Substitutions in a nanobody designed against UPF0102 protein AVO41_02975

Target, UPF0102 protein AVO41_02975 from Piscirickettsiaceae (possibly a single domain): MGWFSQRTGQHKERQAARWLKQQGVHIITRNYRCKGGEIDLIGQTQDKILVFFEVKHRQTSDQGHPAEALTPQKQQRLLHAAQRFVQQHPKYQCDPMRFDLLTFLGEQTTPDWWPAAFGGW

Starting nanobody: EVQLLESGGGLVQPGGSLRLSCAASGRTSSINAMAWFRQAPGKERELVSEINLLGITKYADSVKGRFTISRDNSKNTLYLQMNSLKPEDTAVYYCNAAIYRLHGKDEYWGQGTLVTVSS

In the starting model, the binder's CDR1 loop lay along the target's C-terminal tail and, with framework residues, surrounded target Trp121. CDR2 met a helix and the neighbouring strand residues Met97 and Phe99 of the target, while CDR3 reached target Ile49, Pro96, Arg98, Trp113 and Pro115. All structures and outcomes were computed, and none was tested experimentally. Numbering is sequential along each chain and follows no antibody scheme. Substitutions were made in the best binder so far, termed the parent.

1. Leucine 54 to valine shortened a CDR2 side chain that touched target Ala82, Gln83, Val86, Met97 and Phe99. The candidate was predicted to underperform the parent. Valine kept the backbone hydrogen bond to target Gln83 but lost Val86 and Phe99. Despite new contacts elsewhere, it was probably too short for this largely hydrophobic pocket.

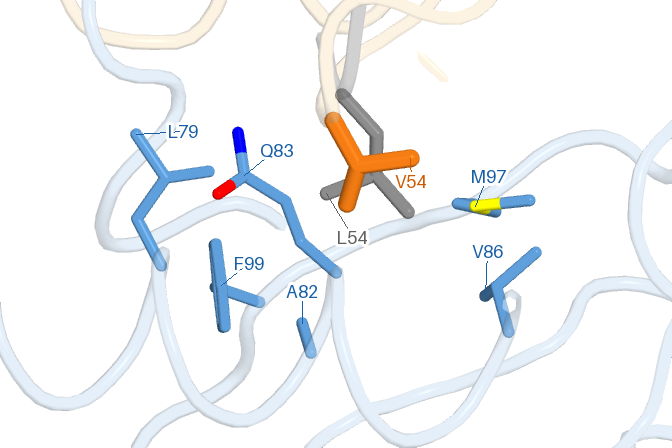
Leucine 54 (gray) to valine (orange), with target Ala82, Gln83, Val86, Met97 and Phe99 (blue). Here and below, any dashes link polar atoms that lie close in one sampled model; the text goes by what most predictions agree on, which may be fewer bonds.

2. Asparagine 32 to tyrosine replaced a CDR1 residue hydrogen-bonded to the backbone of target Met97. The candidate showed a large loss in predicted affinity. No reliable pose emerged, perhaps because the ring could not fit against the target strand.

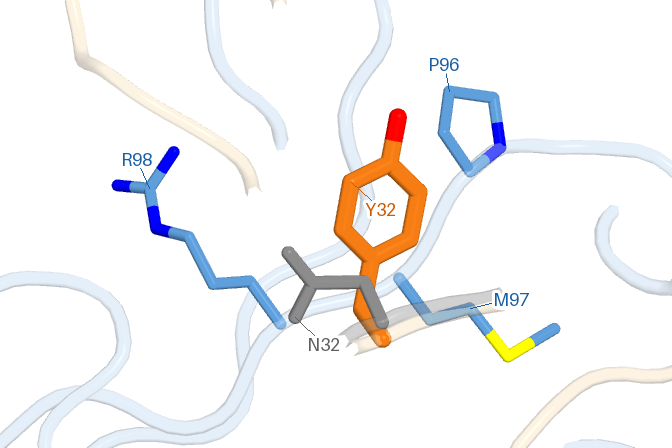
Asparagine 32 to tyrosine, overlaid on the parent's pose, with target Pro96, Met97 and Arg98.

3. Tyrosine 100 to phenylalanine removed the hydroxyl from a CDR3 ring resting on target Ile49 and Pro96. The candidate was expected to bind more weakly. Phenylalanine touched the same residues, so the contacts did not explain the loss.

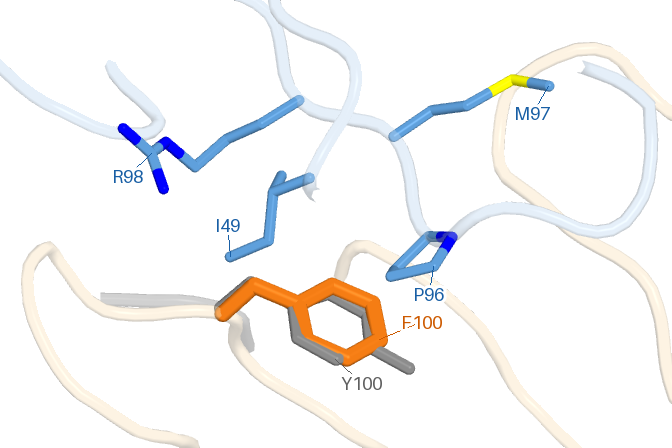
Tyrosine 100 to phenylalanine, with target Ile49 and Pro96.

4. Leucine 53 to tyrosine changed a CDR2 residue lying against target Met97 and Phe99. Computed binding fell sharply. The binder could not be placed with confidence, suggesting that a larger ring with a polar tip suited this nonpolar patch poorly.

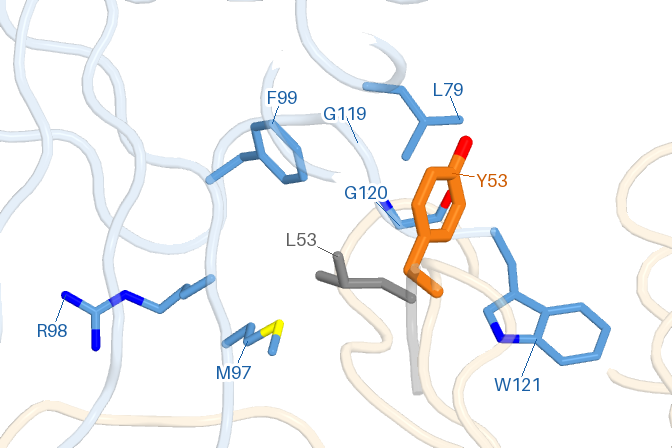
Leucine 53 to tyrosine, overlaid on the parent's pose, with target Met97, Phe99 and Trp121.

5. Asparagine 32 to methionine exchanged the amide bonded to the backbone of target Met97 for a longer, nonpolar chain. According to the prediction, the candidate bound worse than the parent. Its pose was uncertain, but added length or the missing hydrogen-bond donor could have been responsible.

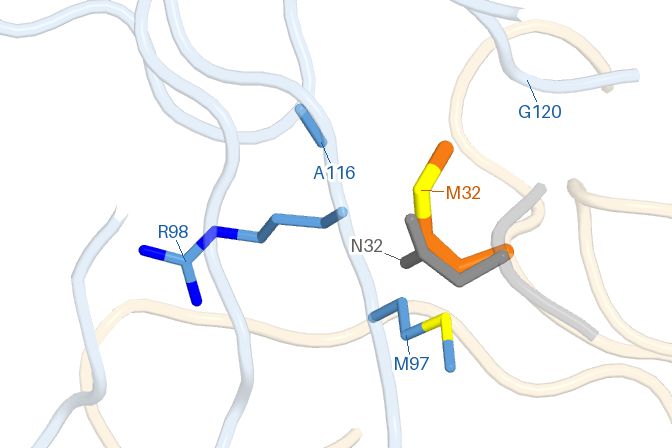
Asparagine 32 to methionine, with target Met97, Arg98 and Ala116.

6. Methionine 34 to leucine altered a CDR1 residue in contact with target Trp121. In silico, this looked like an improvement, and the candidate became the parent. Leucine kept the contact, while framework Asn76 replaced Arg71 against the tryptophan. The branched, less flexible side chain may have seated the indole ring better.

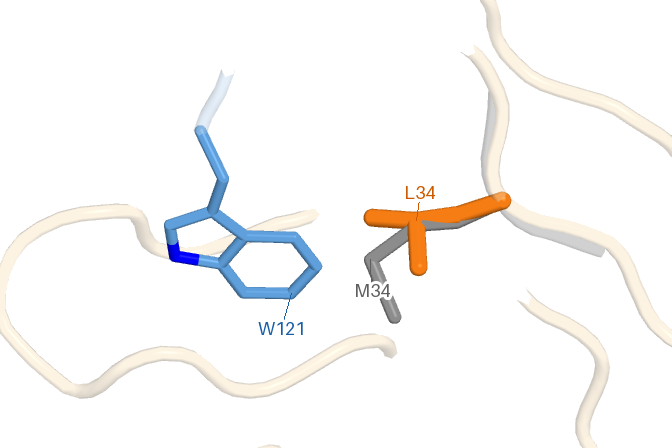
Methionine 34 to leucine, with target Trp121.

7. Leucine 54 to methionine lengthened the side chain lodged among target Ala82, Gln83, Val86, Met97 and Phe99. The candidate was predicted to fall far short of the parent and had no dependable pose. Together with the valine result, this suggested that the pocket selected for leucine's shape as well as its hydrophobicity.

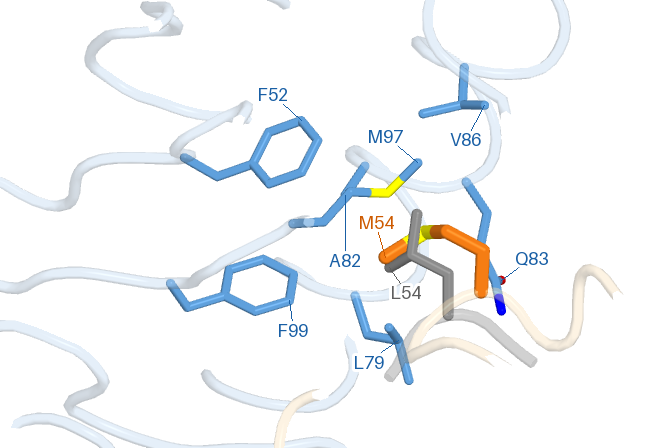
Leucine 54 to methionine, with target Phe52, Ala82, Val86, Met97 and Phe99.

8. Histidine 103 to phenylalanine changed a CDR3 residue without persistent target contacts. A large loss in computed affinity followed. The binding geometry was unresolved, and the parent's contacts offered no explanation.

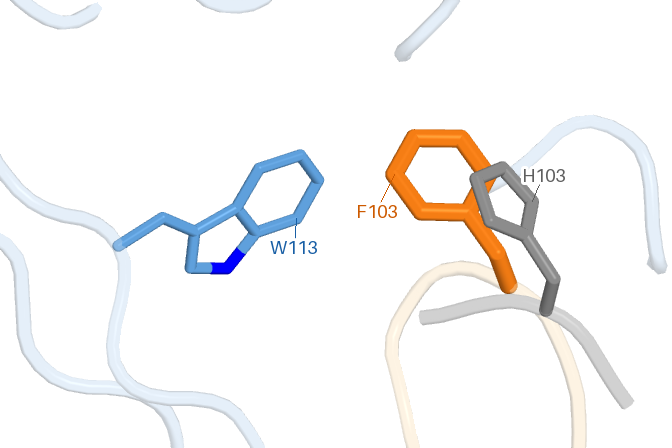
Histidine 103 to phenylalanine, overlaid on the parent's pose, with target Trp113.

9. Arginine 101 to tyrosine replaced a CDR3 residue whose backbone hydrogen-bonded to target Arg98. The candidate was expected to bind much more weakly. No trustworthy pose was obtained; a rigid ring may have obstructed the close approach of the backbone.

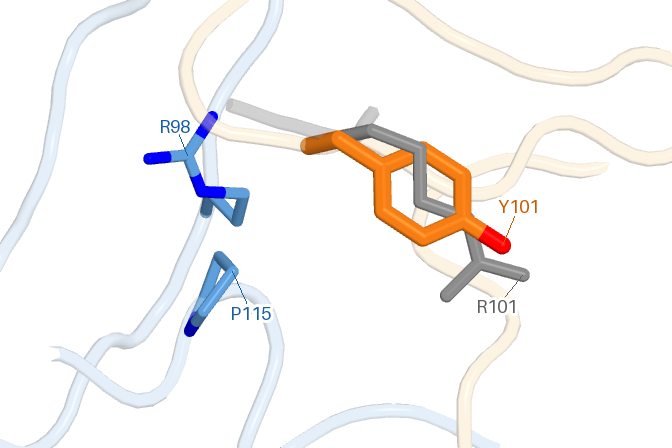
Arginine 101 to tyrosine, overlaid on the parent's pose, with target Arg98 and Pro115.

10. Asparagine 32 to serine was combined with threonine 57 to lysine. In this parent, Asn32 only grazed target Met97, Arg98 and Ala116, and CDR2 Thr57 made no lasting contact. Predicted binding rose, and both substitutions were carried forward. Serine lightly touched target Met97 and Arg98, lysine remained unengaged, and framework Arg71 returned to target Trp121. A smaller polar residue may have fitted better beside the strand, but neither substitution was tested alone.

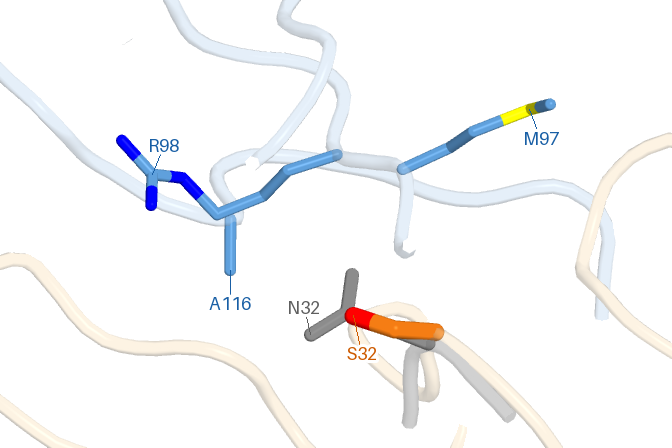
Asparagine 32 to serine, with target Met97, Arg98 and Ala116.

11. Tyrosine 100 to valine removed the ring covering target Ile49 and Pro96. The prediction had this candidate binding worse than the parent. Valine touched target Ile49 and Arg98 but not Pro96, and binder Ser30 and Leu53 lost their respective packing against target Ala116 and Arg98. The short side chain probably could not span the patch.

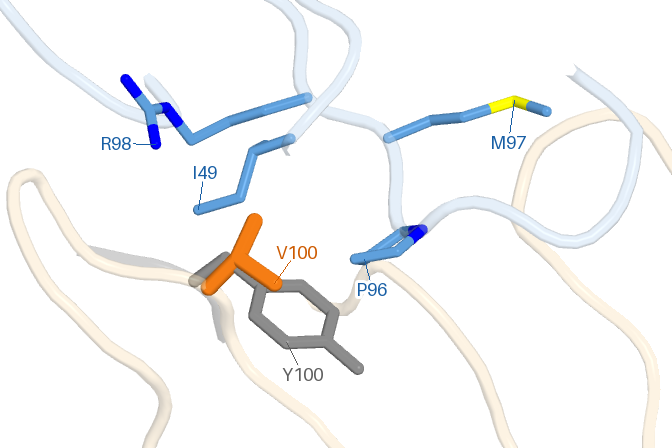
Tyrosine 100 to valine, with target Ile49, Pro96 and Arg98.

12. Arginine 101 to glycine removed the side chain from a residue that held target Arg98 through its backbone. Computationally this appeared to be a gain, and the candidate became the parent. The hydrogen bond persisted, and binder Ser32 gained one to the backbone of target Met97. Glycine may have let the loop settle while removing a positive charge near the target's arginine.

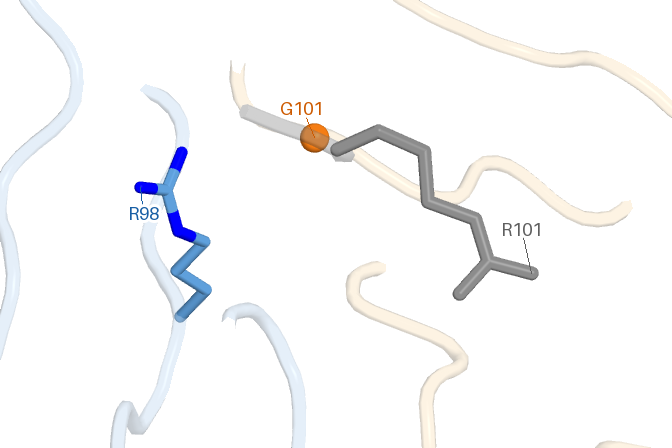
Arginine 101 to glycine, with target Arg98.

13. Serine 32 to valine was paired with isoleucine 51 to tryptophan. The serine had bonded to the backbone of target Met97, and the CDR2 isoleucine had brushed target Trp121. The candidate was predicted to underperform the parent by a wide margin. Valine traded the hydrogen bond for packing against target Arg98, and the new tryptophan found no stable partner. Binder Ser30 lost its hold on target Ala116, although binder Leu53 and Arg71 reached target Gly119 and Gly120, respectively. Lost hydrogen bonds or added bulk could have been responsible; the two substitutions could not be separated.

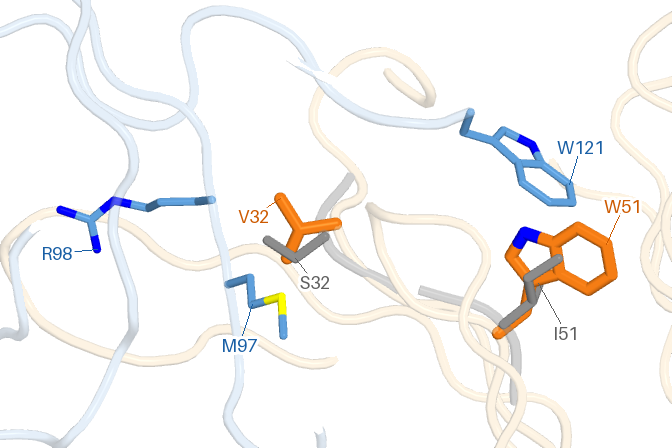
Serine 32 to valine and isoleucine 51 to tryptophan, with target Met97, Arg98 and Trp121.

14. Serine 29 to isoleucine changed a CDR1 residue paired backbone to backbone with target Gly120. The candidate lost modelled affinity relative to the parent. Isoleucine only skimmed target Ala116 and Gly120, and both that pairing and the hydrogen bond from binder Ser30 to target Ala116 disappeared, although binder Ala24 now touched target Trp121. The branched side chain probably disturbed the loop's alignment with the tail.

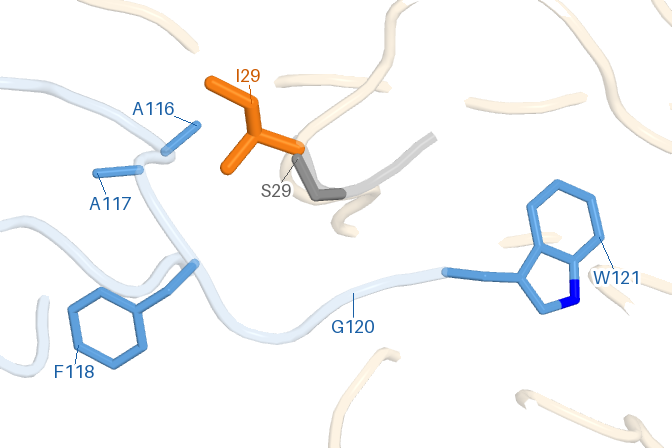
Serine 29 to isoleucine, with target Ala116, Gly120 and Trp121.

15. Tyrosine 100 to asparagine put a small amide in place of the ring on target Ile49 and Pro96. The candidate was expected to bind far more weakly. Asparagine kept target Ile49 and made a backbone hydrogen bond to Arg98, but lost Pro96. Binder Ser30 and Ser32 also lost their hydrogen bonds to the target. With the phenylalanine and valine results, this suggested that both tyrosine's ring and its hydroxyl mattered.

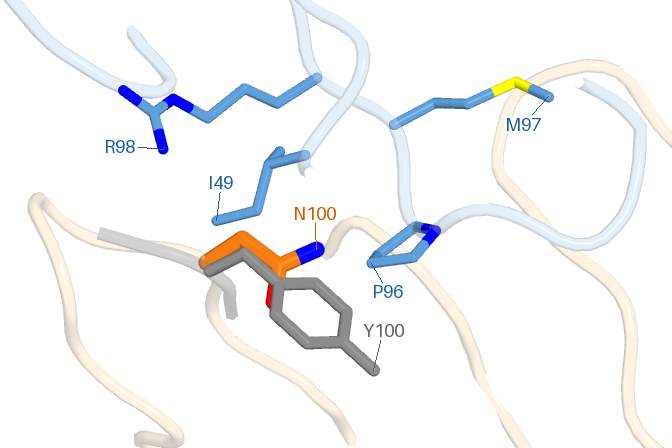
Tyrosine 100 to asparagine, with target Ile49, Pro96 and Arg98.

16. Asparagine 52 to glutamine extended a CDR2 residue in marginal contact with target Met97 and Trp121. Predicted binding went down. Glutamine packed against target Met97, so the contacts did not account for the decline.

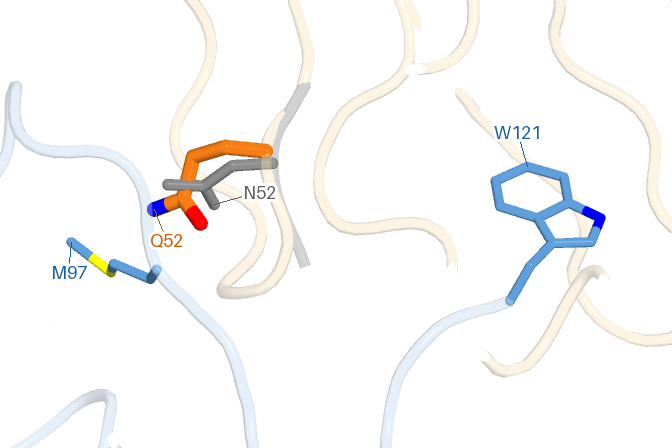
Asparagine 52 to glutamine, with target Met97 and Trp121.

Candidate 12 was the best overall and was predicted to bind far better than the starting nanobody. It carried asparagine 32 to serine, methionine 34 to leucine, threonine 57 to lysine and arginine 101 to glycine.

Final nanobody: EVQLLESGGGLVQPGGSLRLSCAASGRTSSISALAWFRQAPGKERELVSEINLLGIKKYADSVKGRFTISRDNSKNTLYLQMNSLKPEDTAVYYCNAAIYGLHGKDEYWGQGTLVTVSS

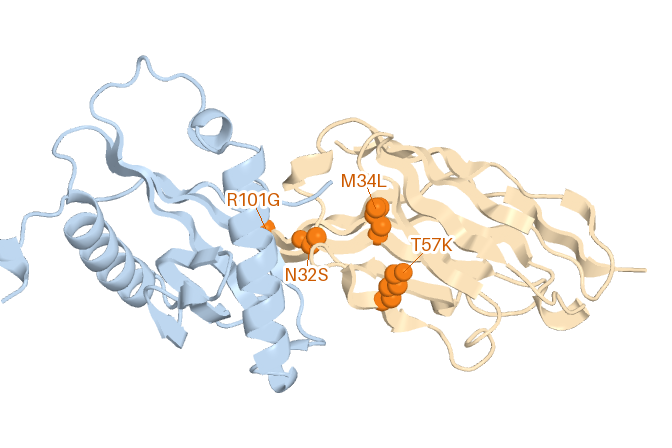
The final complex, with the target pale blue, the binder pale orange and the side chains that differ from the start as orange spheres.

The predictions favored a binder that enclosed target Trp121 with Thr28, Ile31, Leu34, Leu53 and Arg71. Small polar CDR1 residues, Thr28, Ser29, Ser30 and Ser32, supplied hydrogen bonds to the target backbone. In CDR2, leucine was preferred at both 53 and 54, covering target Met97 and Phe99 and, from 54, the adjacent helix. CDR3 fared best with tyrosine at 100 over target Ile49 and Pro96 and glycine at 101 beside target Arg98. Binder Leu102, which was never varied, covered target Trp113 and Pro115. The predictions disfavored bulky or nonpolar replacements at binder positions 29 and 32, tyrosine at 53 or 101, and every tested alternative to Leu54 and Tyr100. They also disfavored glutamine at 52 and phenylalanine at 103, even though the original residues there had little contact with the target.